# Mutating an antibody Fv against a Eucalyptus KH domain protein

The starting design is an antibody Fv directed at a KH type-2 domain-containing protein from Eucalyptus, possibly a single domain of it.

Target: MARKVVIDLMTEDNTRKAKARTIATSAATDVISTRYVGERGTMLEVIAERIEADTVVGKIRKEAKLRDAKLISVGDQN

Starting design: VH: QITLKESGPTLVKPTQTLTLTCTFSGFSLSTSDDSFSWIRQPPGKALEWLALITYENMKSNNPSLKSRLTVTKDTSKNQVVLTMTNMDPVDTATYYCARLNEFGFFDYWGQGTLVTVSS VL: DIQMTQSPSSLSTSVGDRVTITCRASQGIWIGLAWYQQKPGKAPKLLIYEASKLQSGVASRFSGSGSGTDFTFTISSLQPEDVATYFCQQNLYRVDTFGQGTKLEIK

Predicted complex (target, then binder):
Amino acid sequence: MARKVVIDLMTEDNTRKAKARTIATSAATDVISTRYVGERGTMLEVIAERIEADTVVGKIRKEAKLRDAKLISVGDQN
Amino acid sequence: QITLKESGPTLVKPTQTLTLTCTFSGFSLSTSDDSFSWIRQPPGKALEWLALITYENMKSNNPSLKSRLTVTKDTSKNQVVLTMTNMDPVDTATYYCARLNEFGFFDYWGQGTLVTVSS
Amino acid sequence: DIQMTQSPSSLSTSVGDRVTITCRASQGIWIGLAWYQQKPGKAPKLLIYEASKLQSGVASRFSGSGSGTDFTFTISSLQPEDVATYFCQQNLYRVDTFGQGTKLEIK
């Protein structure tokens, strides 16, 4: 069963957003989709078969320097 | 030396709007890349996060209070401002402003201001 | 939202004793956890961030460990000035949440 994770990146910087997407896809298994959602496209949605949401947010904060990034939701995608 | 200081009314009546100001010393908001939060503590209870404003002016409010809260930043006055509408006695608390360190934890806090909501 | 459950709620022990306080998150928060000290009438003071990193200017007798859901805060040798309430905070999920605190007293 696929998982859906939504992360609020708290940034409009396209370079940092792109890095966050790459970090998320590298850390997830069998990624189905990624997209930017929310007002002004500041949230990253990841749908994947396996993803450790807490670990991904931590990597995004450190590696993309997005200290304000927060986890919004984690759930099953049917 | 970096300091934060909350100011505003200490007594408000139910339904009134609260405006609190956090004034910074020892650094300038115009040259800082820091983020700030408002946090409250009801007497004898746990802290409750209220709102965040980032260097980029991105904002996030506690969803349980979302429609009641407005956070703004005035770099010319070196201030961050919280407005909270429709105050109720359950909102009685000490209100703090705090700075986030680079890992998103609160390393500098103001002294806090007690706001009592009573008829 | 993430519930932060601390244990114990209060603790009375002797100067020089080792103090251990635990914090459990209702969901995984990786290392997105801090420990604060709060004395009556004062603002919280950050002691430990990212579960185990000591804040600048904080005494080395304070330490933290853990990741995921279970976290431990330790005072290696209790001093008289350590009488305070200690609480944890998670910052991984958008709504930062705080533990209810552990009141530490000296016998």
């Amino acid at each position: 069963m696929a998982r859906k994770v939504v992360i609020d990146l708290m940034t409009e910087d396209n370079t940092r957003k792109a890095k966050a997407r790459t970090i998320a896809t590298s850390a997830a298994t069998d990624v189905i989709s990624t997209r930017y959602v929310g007002e002004r496209g500041t949230m990253l949605e990841v749908i994947a078969e396996r993803i450790e949401a807490d670990t991904v947010v931590g990597k995004i904060r450190k590696e993309a320097k997005l200290r304000d990034a927060k986890l919004i939701s984690v759930g099953d995608q049917n | 030396q970096i300091t934060l200081k909350e100011s505003g009314p200490t007594l408000v009546k139910p339904t009134q709007t609260l405006t609190l100001t956090c004034t910074f010393s020892g650094f300038s908001l115009s040259t800082s890349d820091d983020s700030f939060s408002w946090i409250r503590q009801p007497p004898g209870k746990a802290l409750e996060w209220l709102a965040l404003i980032t260097y980029e002016n991105m904002k996030s409010n506690n969803p349980s209070l979302k429609s009641r809260l407005t956070v703004t930043k005035d770099t010319s006055k070196n201030q961050v401002v919280l407005t909270m509408t429709n105050m109720d006695p359950v909102d009685t608390a000490t209100y703090y402003c705090a700075r986030l360190n680079e890992f998103g934890f609160f390393d500098y806090w103001g002294q806090g201001t007690l706001v009592t909501v009573s008829s | 939202d993430i519930q932060m459950t601390q244990s114990p709620s209060s603790l009375s022990t002797s100067v020089g004793d080792r103090v251990t306080i635990t914090c459990r998150a209702s969901q995984g928060i990786w290392i997105g956890l801090a420990w604060y000290q709060q004395k009556p009438g004062k603002a919280p003071k950050l002691l430990i961030y990212e579960a185990s990193k000591l804040q600048s200017g904080v005494a080395s007798r304070f330490s933290g460990s853990g990741s995921g859901t279970d976290f431990t805060f330790t005072i290696s040798s209790l001093q008289p000035e350590d009488v305070a309430t200690y609480f944890c905070q998670q910052n991984l999920y958008r709504v930062d949440t705080f533990g209810q605190g552990t009141k530490l007293e000296i016998k």

All structures and outcomes here are computational predictions, not measurements. Numbering is sequential along each chain and follows no antibody scheme. Binder residues are marked heavy or light, and the template is the best design so far.

The heavy chain covers target loops around Met10, Arg67 and Asp68. Light Trp30 and Leu92 lie against the target helix carrying Asp54, while the CDR-L3 backbone hydrogen-bonds to a target strand at Leu71. Nearby, light Asp96 pairs with target Lys70.

## Heavy N57D

Heavy Asn57, in CDR-H2, has no lasting target contact. Predicted affinity for the N57D variant stays the same, and the template stands. The aspartate finds no partner either.

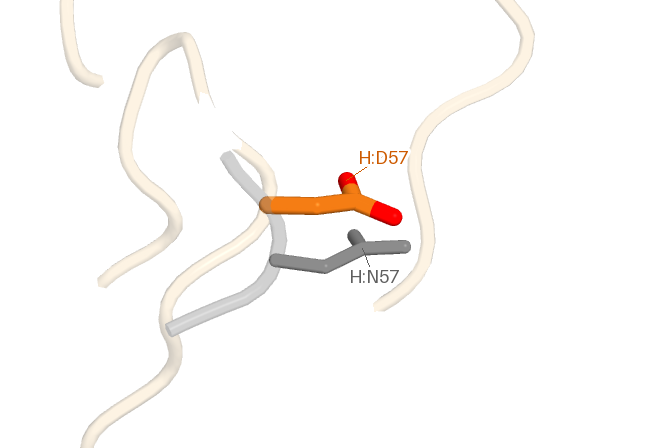
Heavy N57D, old side chain gray and new orange, with no target residue (blue in close-ups) near enough to draw. Here and below, any dashes link polar atoms that lie close in one sampled model; a bond that most other predictions lack is treated as absent in the text.

## Heavy S60A and light L92G

Heavy Ser60 touches target Met10, and light Leu92 rests against target Asp54, Val57 and Leu71. Introducing S60A and L92G lowers predicted affinity. Alanine keeps its contact, but glycine retains only the backbone bond to target Leu71. Lost hydrophobic packing is the likelier cause, though neither mutation is tested alone.

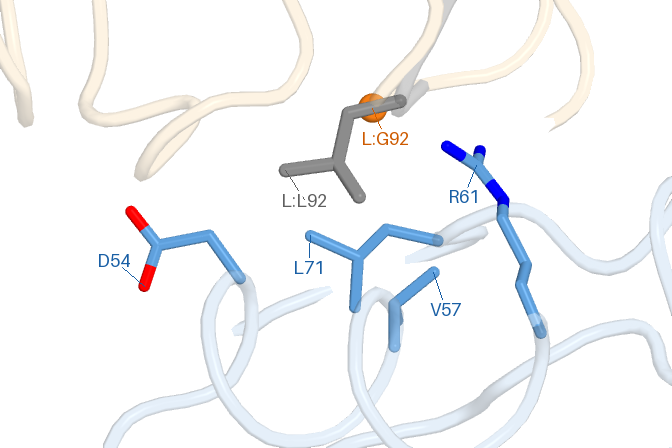
Light L92G with target Asp54, Val57, Arg61 and Leu71.

## Heavy E56F and light Y93I

Heavy Glu56 hydrogen-bonds to target Thr11, and light Tyr93 leans on target Leu71. The variant is predicted to bind less well. Isoleucine keeps that contact, while phenylalanine spreads across target Thr11, Asp13, Arg16 and Leu66. A nonpolar ring may suit this largely polar patch poorly.

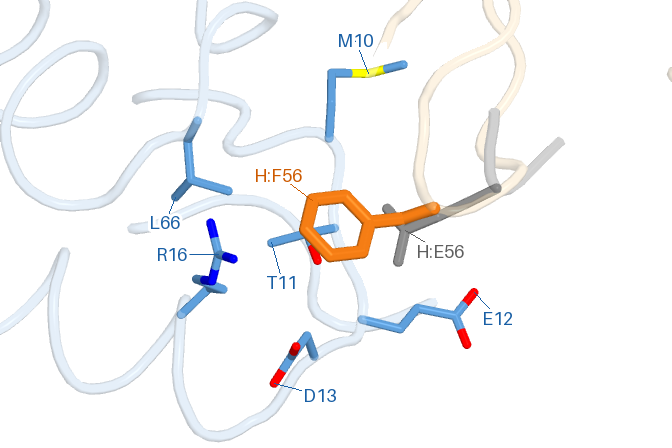
Heavy E56F with target Thr11, Asp13, Arg16 and Leu66.

## Heavy N101D

Heavy Asn101, in CDR-H3, only grazes target Arg67. With N101D, modelled binding is level with the template, which stays. Despite its complementary charge, the aspartate forms no salt bridge.

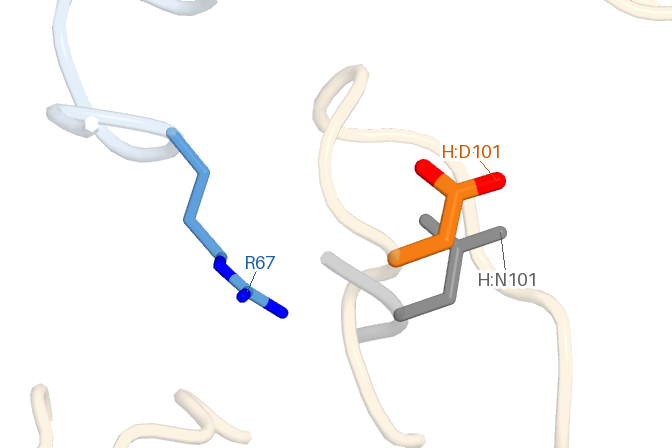
Heavy N101D with target Arg67.

## Heavy T54Y

Heavy Thr54 sits against target Asp68. Predicted affinity for the T54Y variant goes down. Tyrosine keeps that contact and adds target Met10, while light Arg94 trades target Ile72 for Asp8. The contacts offer no clear explanation, but the ring may be too bulky here.

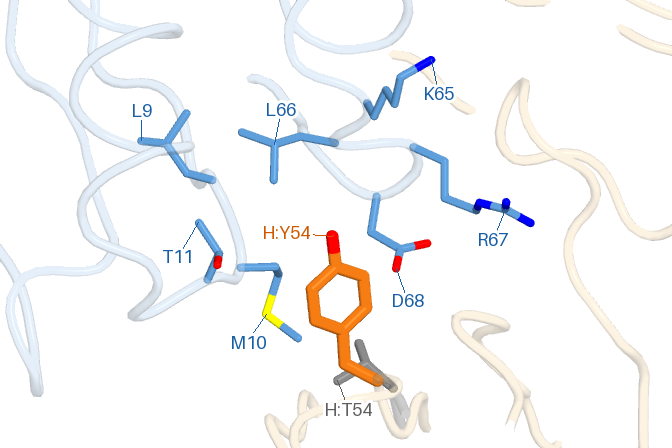
Heavy T54Y with target Met10, Arg67 and Asp68.

## Heavy E56F and M58N

Heavy Glu56 bonds to target Thr11, and heavy Met58 covers target Met10, Glu12 and Thr42. Introducing E56F and M58N lowers computed affinity. Phenylalanine touches target Thr11 without bonding, and asparagine bonds to target Glu12 but leaves Thr42. A second loss with E56F casts suspicion on the ring without isolating it.

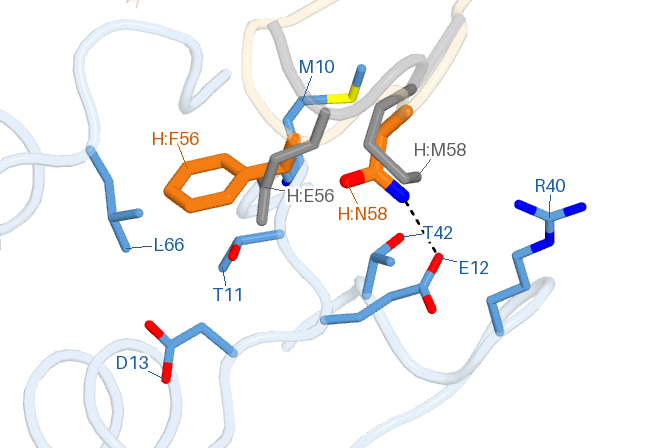
Heavy M58N and E56F with target Met10, Thr11, Glu12 and Thr42.

## Heavy E56Q and K59V

This variant replaces heavy Glu56, the partner of target Thr11, and heavy Lys59, which skims target Met10. It is expected to bind about equally and is not kept. Valine remains peripheral, and glutamine loses the hydrogen bond. That bond therefore seems dispensable, and its loss alone is unlikely to explain the E56F results.

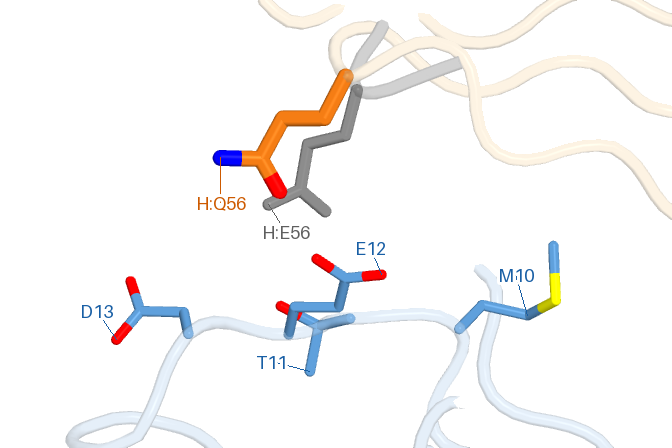
Heavy E56Q with target Met10 through Asp13.

## Light W30V and L92F

Light Trp30, in CDR-L1, covers target Asp54 and Gly58, and light Leu92 meets the same helix and target Leu71. With W30V and L92F, predicted binding falls far below the template. Valine no longer reaches target Gly58, whereas phenylalanine keeps the leucine's contacts. A helix glycine leaves room for a broad ring, so losing tryptophan may be costly, though phenylalanine could also fit badly.

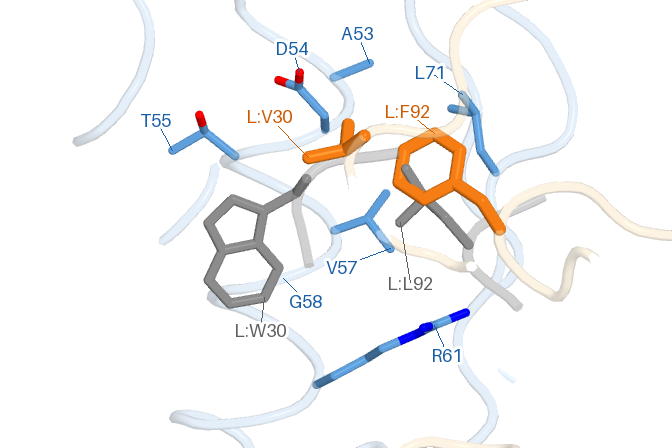
Light L92F and W30V with target Asp54, Val57, Gly58 and Leu71.

## Heavy D33T and M58Y

Heavy Asp33, in CDR-H1, forms a salt bridge with target Arg67, and heavy Met58 spans target Met10, Glu12 and Thr42. Predicted affinity stays the same, as does the template. A backbone hydrogen bond replaces the bridge, and tyrosine lies on target Met10 while bonding to Thr42. Both mutations may be tolerated, or their effects may cancel.

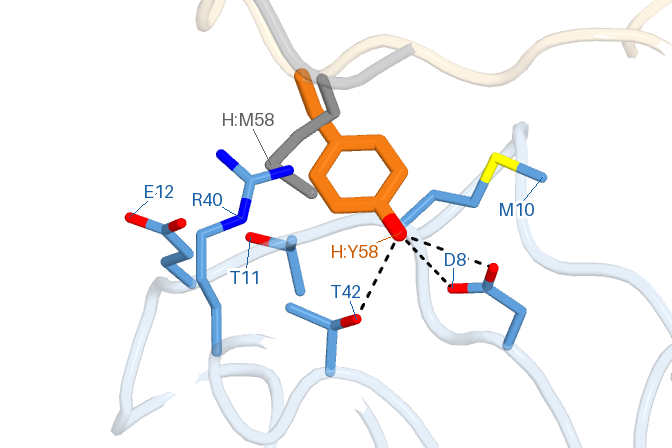
Heavy M58Y with target Met10, Glu12 and Thr42.

## Heavy D33N and L52I

Heavy Asp33 pairs with target Arg67, and heavy Leu52 abuts target Asp68. Introducing D33N and L52I raises predicted affinity, and this variant becomes the template. Asparagine makes a backbone hydrogen bond with target Arg67, and isoleucine stays against Asp68. Light Arg94 gains a salt bridge to target Asp8, but so it does in several variants predicted to be weaker. A better fit around the target loop is plausible, with neither mutation earning sole credit.

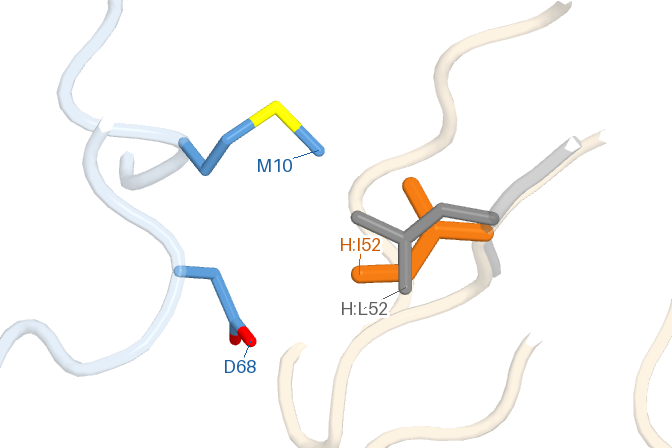
Heavy L52I with target Met10 and Asp68.

## Light W30R and R94D

Light Trp30 lies on the target helix, while light Arg94 pairs with target Asp8 and contacts Leu71 and Ile72. The variant is predicted to bind more weakly than the new template. The incoming arginine misses target Gly58, and the aspartate holds the strand but loses the salt bridge. Reduced helix coverage and an acid near target Asp8 could each contribute.

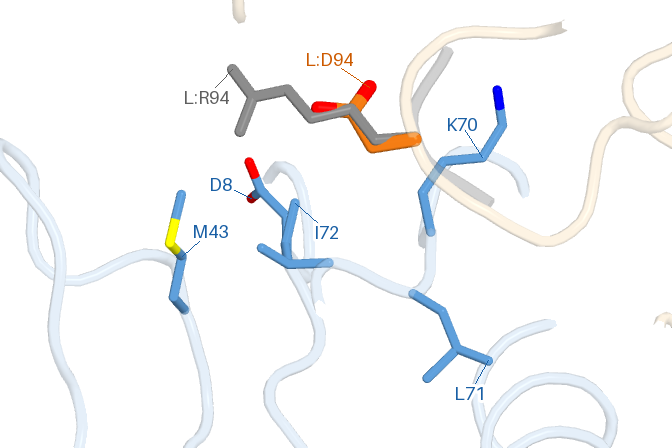
Light R94D with target Asp8, Lys70, Leu71 and Ile72.

## Heavy G104S

Heavy Gly104, in CDR-H3, hardly reaches target Arg67. With G104S, modelled binding rises, and the mutation joins the template. Serine hydrogen-bonds to target Asp68, so the gain likely comes from giving that carboxylate another small donor. Contacts gained elsewhere, including a salt bridge from heavy Glu56 to target Arg16, may also help.

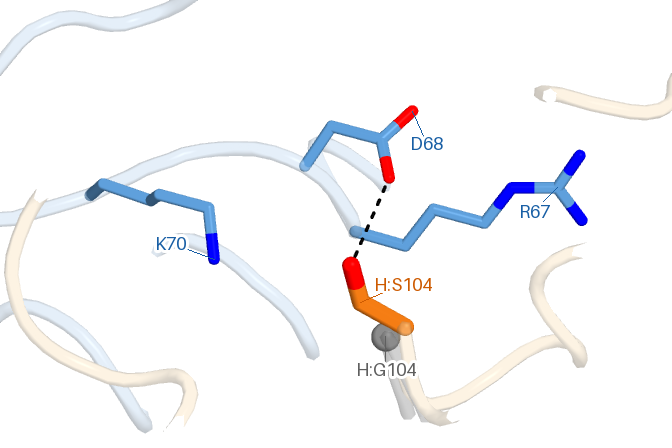
Heavy G104S with target Arg67, Asp68 and Lys70.

## Heavy E56L and light N91Q

Heavy Glu56 now engages target Thr11 and Arg16, close to the like-charged Asp13. Light Asn91 bonds to target Arg61 and Lys70. Predicted affinity for this variant goes down. Leucine merely rests on target Arg16, glutamine drops the Lys70 bond, and heavy Ser104 loses target Asp68. These polar losses seem to outweigh any relief of repulsion.

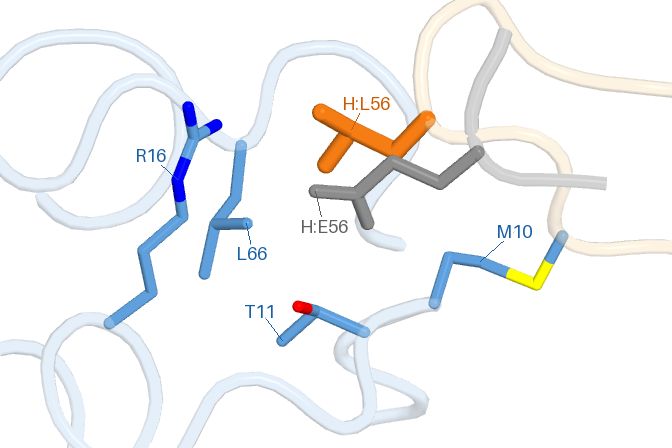
Heavy E56L with target Met10, Thr11, Arg16 and Leu66.

## Heavy E102V and light D96W

Heavy Glu102 brushes target Arg67, and light Asp96 forms a salt bridge with target Lys70. Introducing E102V and D96W sharply lowers predicted affinity. Valine stays marginal, tryptophan finds no stable contact, and the bond from heavy Ser104 to target Asp68 disappears. Replacing the lysine's charge partner with a bulky ring is the likeliest cause, though it is not isolated.

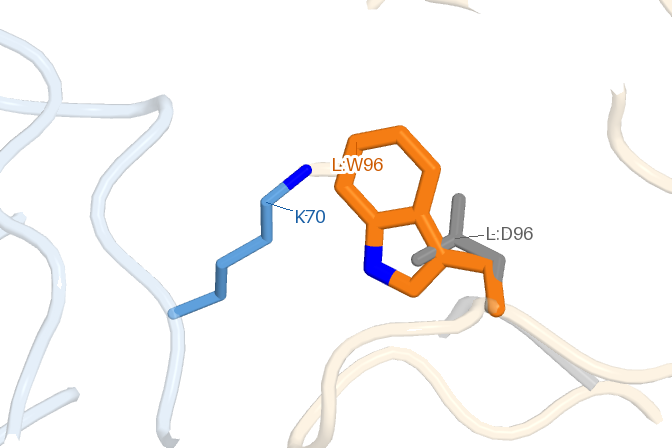
Light D96W with target Lys70.

## Heavy S35H and light I29K

Heavy Ser35 hydrogen-bonds to target Asp68, and light Ile29 scarcely meets target Asp54. The variant is expected to bind less tightly. Yet histidine bonds to target Arg67 and Asp68, and lysine pairs with target Glu52. Heavy Thr54, Tyr55 and Glu56 all lose contacts, suggesting that the larger histidine may displace CDR-H2.

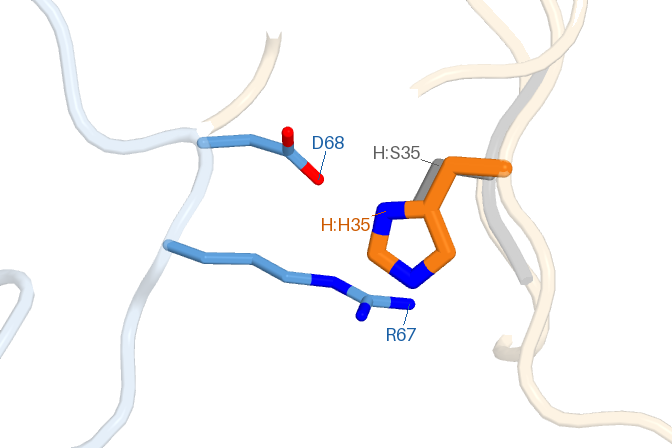
Heavy S35H with target Arg67 and Asp68.

## Heavy D34L and light R94K

Heavy Asp34 lies at the fringe of target Arg67, and light Arg94 now runs along target Lys70 to Ile72. With D34L and R94K, expected binding is flat, and the template stays. Leucine remains peripheral, while lysine preserves the positive charge and the contacts with target Leu71 and Ile72.

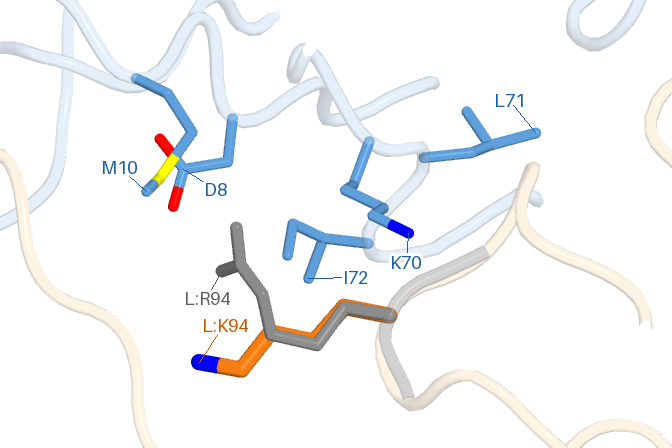
Light R94K with target Asp8, Lys70, Leu71 and Ile72.

## Heavy E102M and F103M

Heavy Glu102 and Phe103 make glancing contact with target Arg67 and Arg61, respectively. Predicted affinity stays the same, so neither mutation is kept. Heavy Met102 settles against target Arg67, while heavy Met103 stays at the edge. Extra packing at this rim appears to add little.

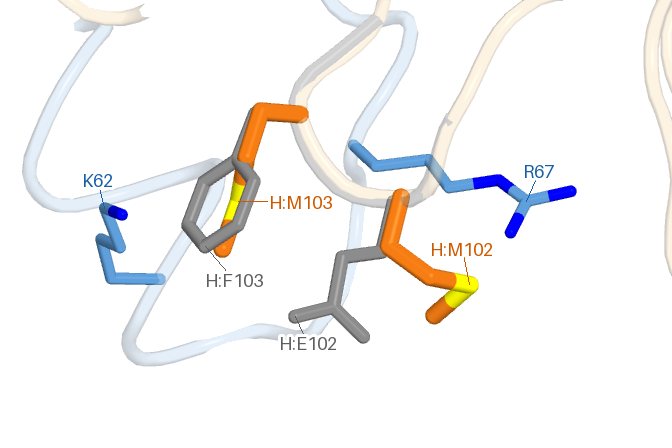
Heavy E102M and F103M with target Lys62 and Arg67.

## Heavy L100Q and light R94N

Heavy Leu100 just reaches target Asp68, and light Arg94 follows the target strand. Introducing L100Q and R94N lowers computed affinity. Both new residues keep those contacts, but heavy Ile52, Tyr55 and Met58 lose some packing. The cause is unclear, although a shifted CDR-H2 or the missing positive charge could matter.

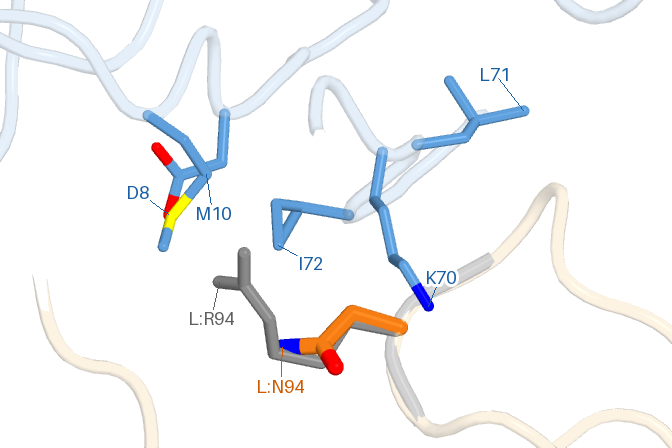
Light R94N with target Asp8, Lys70, Leu71 and Ile72.

## The final design and what the target favors

The best design carries heavy D33N, L52I and G104S. It is predicted to bind far better than the start, and its interface is modelled with confidence.

Final design: VH: QITLKESGPTLVKPTQTLTLTCTFSGFSLSTSNDSFSWIRQPPGKALEWLAIITYENMKSNNPSLKSRLTVTKDTSKNQVVLTMTNMDPVDTATYYCARLNEFSFFDYWGQGTLVTVSS VL: DIQMTQSPSSLSTSVGDRVTITCRASQGIWIGLAWYQQKPGKAPKLLIYEASKLQSGVASRFSGSGSGTDFTFTISSLQPEDVATYFCQQNLYRVDTFGQGTKLEIK

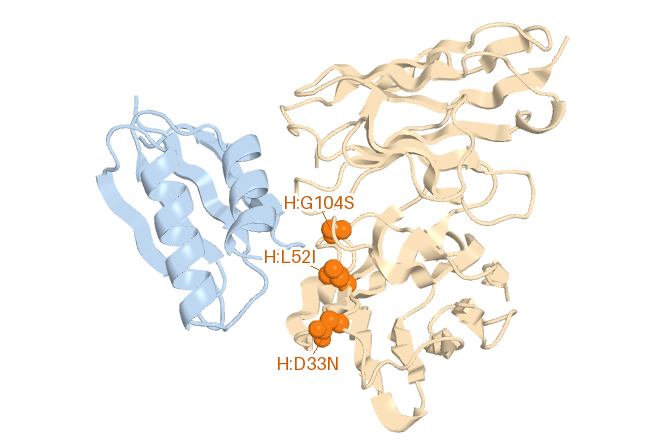
The final complex, target pale blue and binder pale orange, with mutated side chains as orange spheres.

The predictions favor compact side chains around target Arg67 and Asp68: serines as hydrogen-bond donors at heavy 35 and 104, threonine at heavy 54, and heavy Asn33 together with Ile52. Heavy 56 appears to prefer a polar residue, and heavy 58 a large one, methionine or tyrosine, over target Met10.

On the light chain, where all the evidence comes from paired mutations, they favor a broad ring at 30 and leucine at 92 against the target helix. They also favor light Asn91 bonding to target Arg61 and Lys70, a positive residue at light 94 along the strand, and light Asp96 opposite target Lys70.

The predictions argue against bulk at heavy 35 or 54, hydrophobic residues at heavy 56, reduced helix packing, and leaving target Lys70 without its charge partner.